# Side-chain replacements in a minibinder for a SPOR domain-containing protein

The target is a SPOR domain-containing protein from Sphingobacteriales bacterium UPWRP_1.

Target sequence: MKKTILYMVVAVTVLWGGCRHGKKTQVSPQPPATEIITPLPPEQPPAALIGGYTKDQIYFKVQIGAFVVPVAENDAFFTNVTGEEIRIDISPQGMYRYTVGRYNSYEQADLIKAELKRRGYTDAFVVAYGYDDKRIEMPMPELLKLYNSIK

Starting binder sequence: SAEEEILKLLVELFETKDKEIRKILIEAIKEGKKNGELSEAFKNRIAGYIYDNFEDPKEAAELIKIVEG

All structures and binding outcomes here are computed predictions, and none has been measured.

1. True or false: A47Q+Y51R+E68D strengthens predicted binding over the starting binder, the initial running best? Binder A47 grazes target F125. Binder Y51 lies against target F125, E137 and M138 and hydrogen-bonds to E137 and, backbone to backbone, M140. Binder E68 hydrogen-bonds to target S91 and touches Q93 and M95. False; predicted binding gets much weaker, and the mutant is dropped. No reliable pose emerges. Losing the tyrosine ring may empty a largely hydrophobic patch, though any of the replacements could contribute.

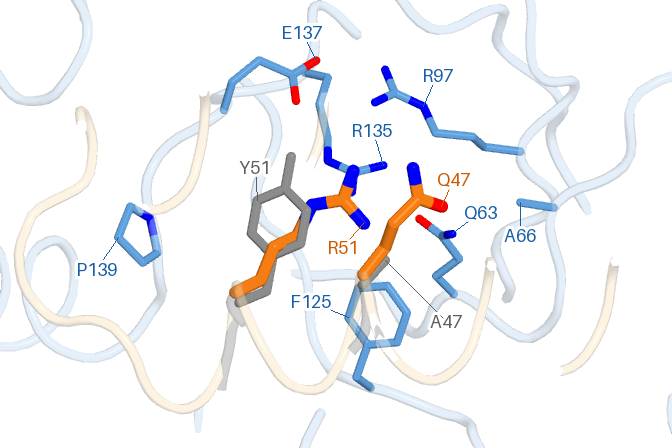
Y51R and A47Q overlaid on the earlier pose near target F125, R135 and E137, with old side chains gray, new ones orange and target residues blue. The close-ups each come from a single predicted structure, whose polar contacts are dashed; the discussion ignores those that don't recur across predictions.

2. How would you categorise the predicted effect of R45H+E68N+G69L: affinity-enhancing, affinity-reducing or affinity-neutral? Binder R45 forms a salt bridge with target D123, while binder E68 bonds to target S91 and binder G69 skims target Q93. Strongly affinity-reducing, by prediction, so it is set aside. The binder finds no convincing placement. Histidine is shorter than arginine and mostly uncharged, so a lost salt bridge is one plausible cause.

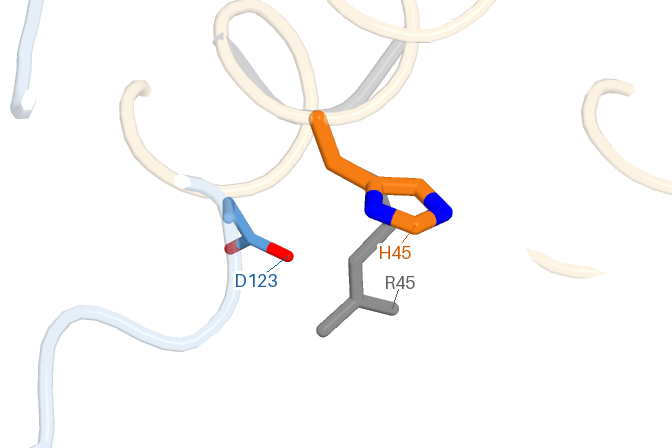
R45H overlaid on the earlier pose beside target D123.

3. Is D52Y+F54L+K65R predicted to hold the target more firmly than the running best does? Binder D52 brushes target F125, V126 and P141, binder F54 brushes target P139 and P141, and binder K65 rests on target Q93. No, far less firmly in the prediction, and nothing is kept. The complex is too uncertain to inspect, and the mostly light original contacts do not explain the drop.

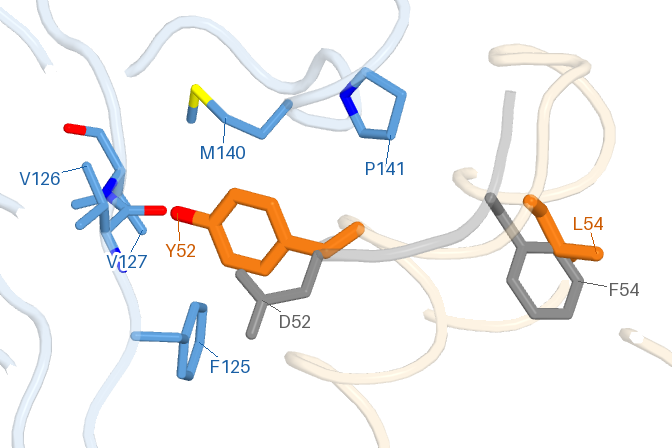
D52Y and F54L overlaid on the earlier pose near target F125, V126 and P141.

4. True or false: E40L+E68V+G69M is predicted to make the binder weaker? Binder E40 leans on target F67 and hydrogen-bonds to the V68 backbone. Binder E68 and G69 sit by target Q93, with E68 also bonding to S91. True, it is predicted to become much weaker and is discarded. No dependable pose remains. Neither leucine nor valine can make a side-chain hydrogen bond, but the individual costs cannot be separated.

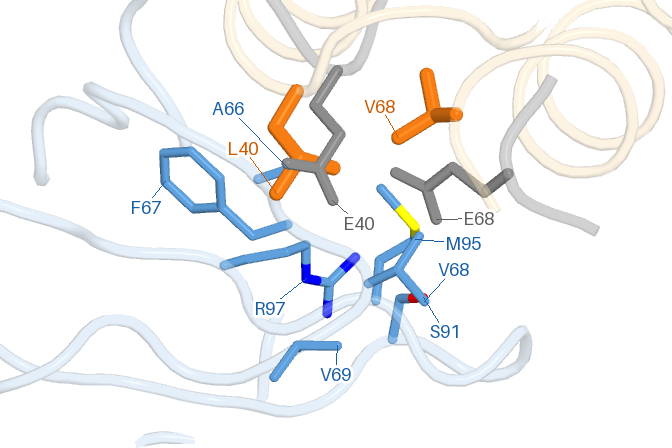
E40L and E68V overlaid on the earlier pose near target F67, V68, S91 and M95.

5. Up, down or flat: how does R45Q+N53R+F54P affect computed binding? Binder R45 pairs with target D123, while binder N53 and F54 lightly touch target P141, with F54 also near P139. Sharply down, as modelled, so the running best stands. The binding geometry is unresolved. Glutamine cannot supply the charge for a salt bridge, and proline may strain the loop after the binder's third helix.

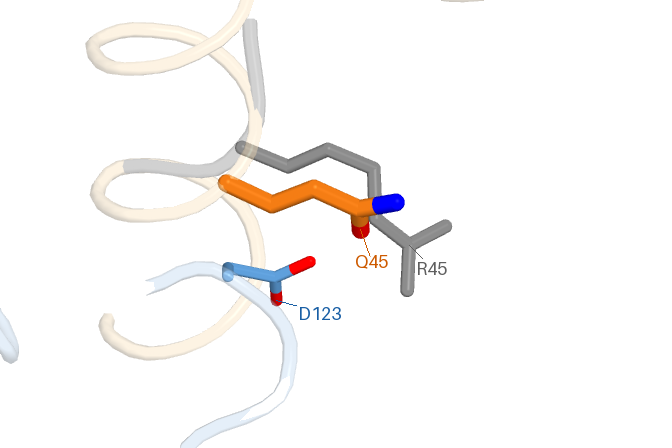
R45Q overlaid on the earlier pose next to target D123.

6. True or false: Y51K+E68M strengthens modelled binding? Binder Y51 spans target F125, E137 and M138, and binder E68 reaches target S91, Q93 and M95. False; computed binding falls steeply, and the mutant is dropped. It has no trustworthy docked arrangement. Lysine probably substitutes poorly for a broad aromatic ring, and methionine lacks the carboxylate that bonds to target S91.

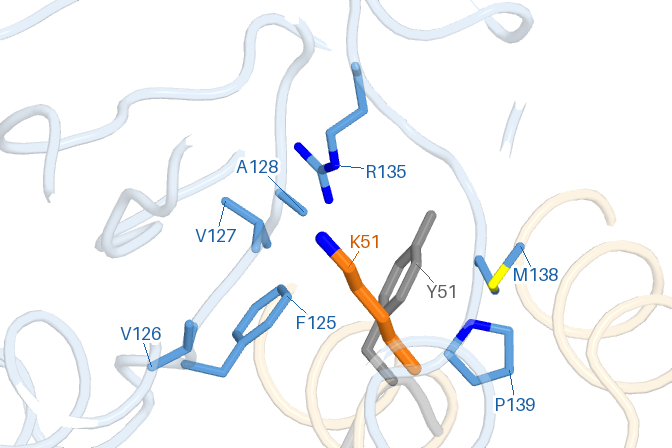
Y51K overlaid on the earlier pose near target F125, R135 and M138.

7. Is R45Y+G48R expected to be affinity-enhancing, affinity-reducing or affinity-neutral? Binder R45 holds the salt bridge to target D123, and binder G48 just meets target F125. Affinity-reducing by a wide predicted margin, so neither replacement stays. The model cannot place the binder with confidence. Tyrosine removes the charge facing target D123, and a long arginine may crowd the space that glycine leaves beside target F125.

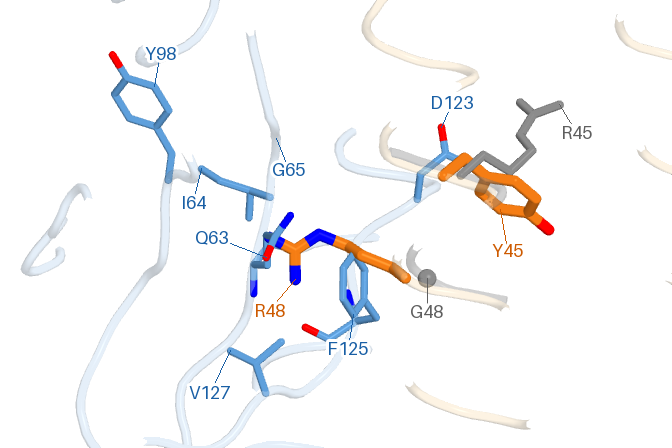
G48R and R45Y overlaid on the earlier pose near target Q63, D123 and F125.

8. I'm curious: is N44F+P57E predicted to hold the target more firmly than the running best? Binder N44 lies over target G65 and hydrogen-bonds to Q63 and the D123 backbone. Binder P57 rests against target E142. No, much less firmly by prediction, and it is passed over. No credible pose appears. Phenylalanine cannot make the asparagine's hydrogen bonds, and the new glutamate may repel target E142, so either could be responsible.

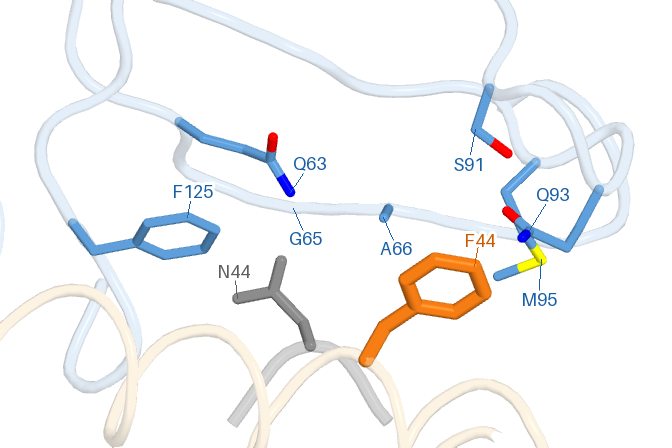
N44F near target Q63, G65 and F125.

9. True or false: R45F+D52Y+A60G is expected to weaken the binder? Binder R45 pairs with target D123, binder D52 skims target F125, V126 and P141, and binder A60 sits against target P139. True, predicted binding becomes far weaker, and the running best is unchanged. The fit is undetermined. The salt bridge is again ruled out, and glycine may both loosen the binder's fourth helix and leave a gap at target P139.

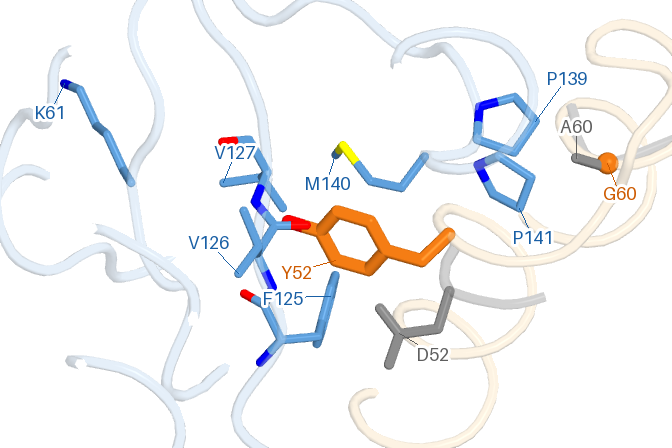
D52Y and A60G overlaid on the earlier pose near target F125, V126, P139 and P141.

10. Does Y51K+E55D+E68K send computed binding up, down or leave it flat? Binder Y51 covers target F125, E137 and M138, binder E55 grazes target P139, P141 and E142, and binder E68 bonds to target S91. Far down in the prediction, so it is discarded. Again no pose is reliable. This fits a need for binder Y51, E68 or both, as in mutants 1 and 6.

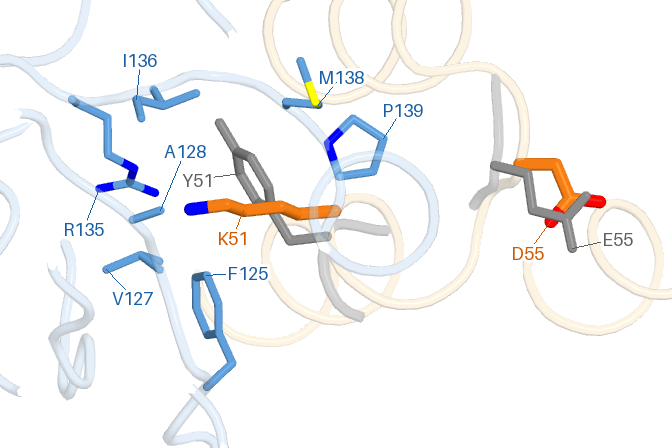
Y51K and E55D overlaid on the earlier pose near target F125, M138 and P139.

11. True or false: E40L+A41G+K65E strengthens modelled binding? Binder E40 touches target F67 and bonds to the V68 backbone, binder A41 brushes target D123, and binder K65 rests on target Q93. True, predicted binding improves, and this becomes the running best. Binder L40 keeps the F67 contact without the hydrogen bond, while G41 and E65 keep their predecessors' contacts. Binder K43 now meets target M95, and binder N44 meets target A66. The helix may settle a little differently, but no single replacement can take the credit. Since L40 is tolerated here, the loss in mutant 4 more likely involves E68V or G69M.

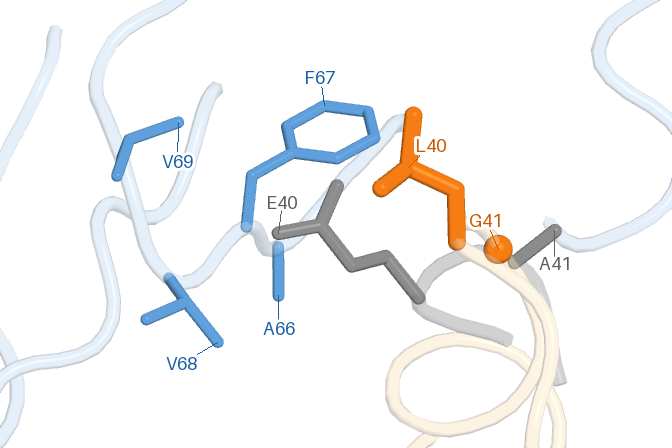
E40L and A41G near target A66, F67, V68 and V69.

12. Where does the prediction place L40E+A47V: affinity-enhancing, affinity-reducing or affinity-neutral? In the running best, binder L40 leans on target F67, and binder A47 only grazes target F125. Affinity-enhancing, as computed, so both replacements are carried forward alongside G41 and E65. The restored E40 touches target F67 and V68 and regains the bond to the V68 backbone, while V47 sits snugly against target F125. Binder Y51 gains contact with target V127 and R135 and a hydrogen bond to R135. It stops packing against E137, and the recent contacts with target M95 and A66 disappear. Valine's extra nonpolar bulk plausibly suits the F125 ring, though the recovered hydrogen bond may matter as well.

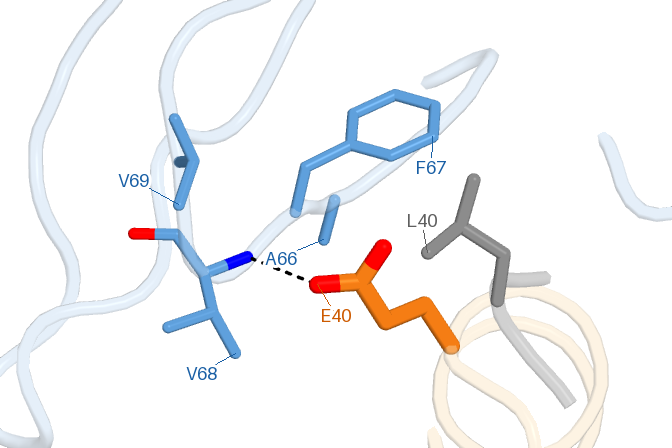
L40E near target F67, V68 and V69.

13. Is V11F+E65K+G69Q expected to bind the target more firmly than the running best does? Binder V11 has no lasting target contact, binder E65 rests on target Q93, and binder G69 skims it. No, about as firmly in the model, so the running best stays. F11 likewise makes no lasting contact, and K65 and Q69 meet target Q93 much as before. That neutral glutamine may simply accept a long neighbour of either charge.

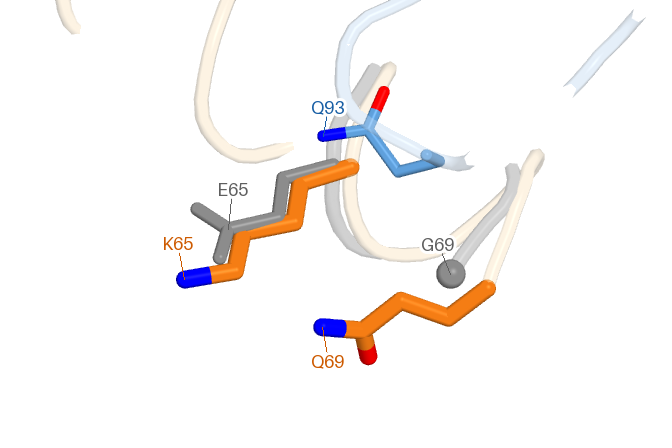
E65K and G69Q beside target Q93.

14. True or false: F14S+E65K is predicted to make the binder weaker? Binder F14, in the first helix, has no consistent contact with the target, and binder E65 lies against target Q93. False; predicted binding barely shifts, and the mutant is not adopted. S14 stays clear of the interface, and K65 preserves the Q93 contact. This again suggests that the charge at binder position 65 matters little.

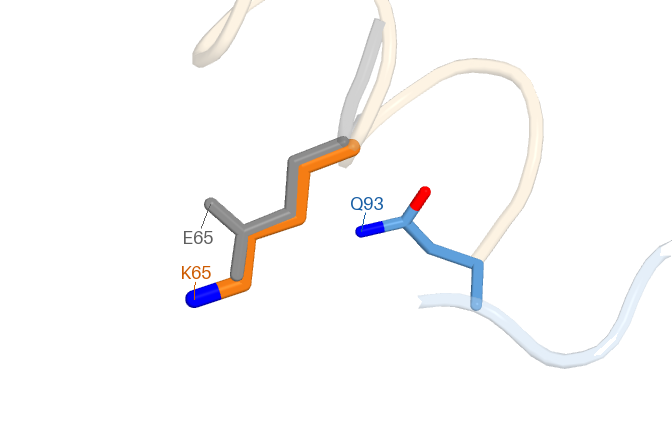
E65K beside target Q93.

15. Up, down or flat: what does E55F+P57L+E65D do to predicted binding? Binder E55 lightly touches target P141 and E142, binder P57 sits against target E142, and binder E65 meets target Q93. Steeply down, as computed, so it is dropped. No well-defined complex results. Larger hydrophobic groups may fit poorly beside target E142, or losing proline may disturb the start of the binder's fourth helix. The shorter aspartate could also contribute.

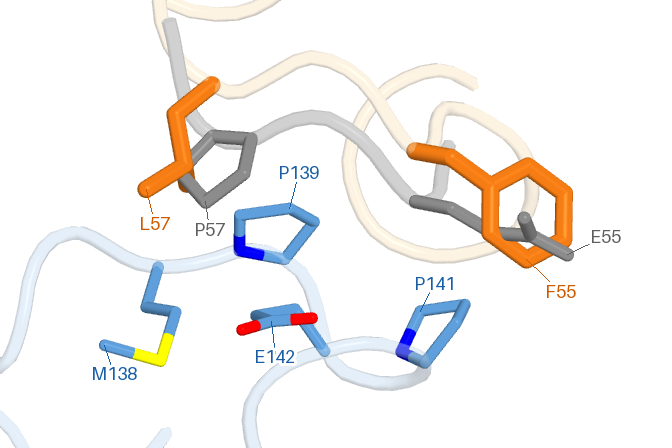
E55F and P57L overlaid on the earlier pose near target P139, P141 and E142.

16. True or false: R45E+E55D strengthens computed binding? Binder R45 forms its salt bridge with target D123, and binder E55 brushes target P141 and E142. False; binding is expected to be much weaker, and the running best stands. The binder has no dependable placement. Turning an attractive charge pair into a repulsive one is the likeliest cause, although E55D is never tested alone.

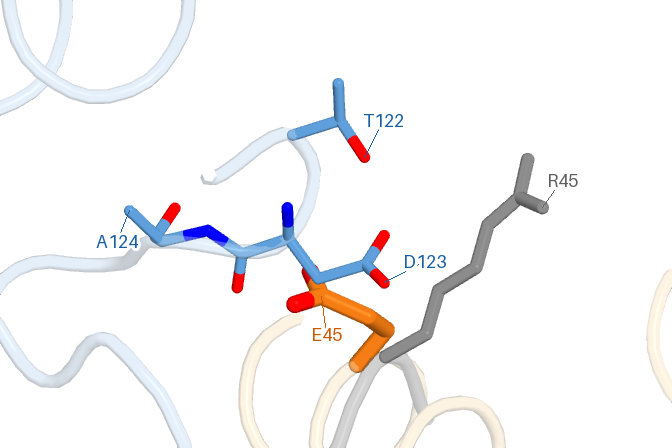
R45E overlaid on the earlier pose near target T122, D123 and A124.

17. How would you class the modelled effect of E40H+N53H+F54R: affinity-enhancing, affinity-reducing or affinity-neutral? Binder E40 touches target F67 and V68 and bonds to the V68 backbone. Binder N53 and F54 graze target P141, with F54 also near P139 and E142. Heavily affinity-reducing, by prediction, so it is not kept. The pose is uncertain. Mutant 11 manages without the V68 bond, so its loss is an incomplete explanation. Histidine may fit poorly, or binder F54 may help support its own loop.

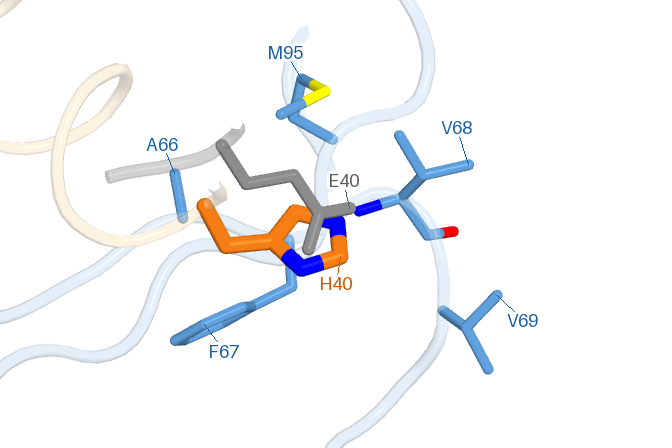
E40H overlaid on the earlier pose near target F67, V68 and M95.

The best design overall is mutant 12, which differs from the start by A41G+A47V+K65E. It has a confidently modelled interface and is predicted to bind far better than the starting binder.

Final binder sequence: SAEEEILKLLVELFETKDKEIRKILIEAIKEGKKNGELSEGFKNRIVGYIYDNFEDPKEAAELIEIVEG

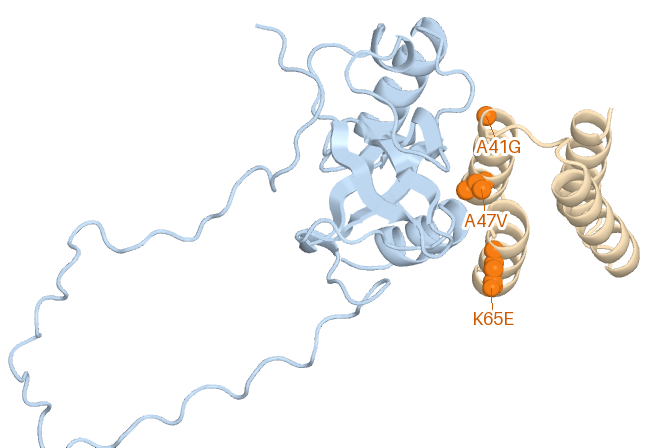
The whole final complex, with the target pale blue, the binder pale orange and side chains that differ from the start as orange spheres.

The predictions favor an interface carried mainly by the binder's third helix. They favor tyrosine at binder position 51, over target F125, V127, R135 and M138, and a compact hydrophobic residue such as valine at 47, against target F125. Polar anchors surround this patch: arginine at 45 for target D123, asparagine at 44 for target Q63 and the D123 backbone, and glutamate at 40 for the target V68 backbone, though leucine is tolerated at 40. In the fourth helix, they favor keeping P57 by target E142, A60 by target P139 and E68 by target S91. Binder position 65 accepts glutamate or lysine.

The predictions argue against replacing binder R45, Y51 or E68, adding bulk at 44, 48 or 52, and altering F54 or E55 in the loop. Every mutant combines replacements, so these preferences are inferences rather than isolated effects.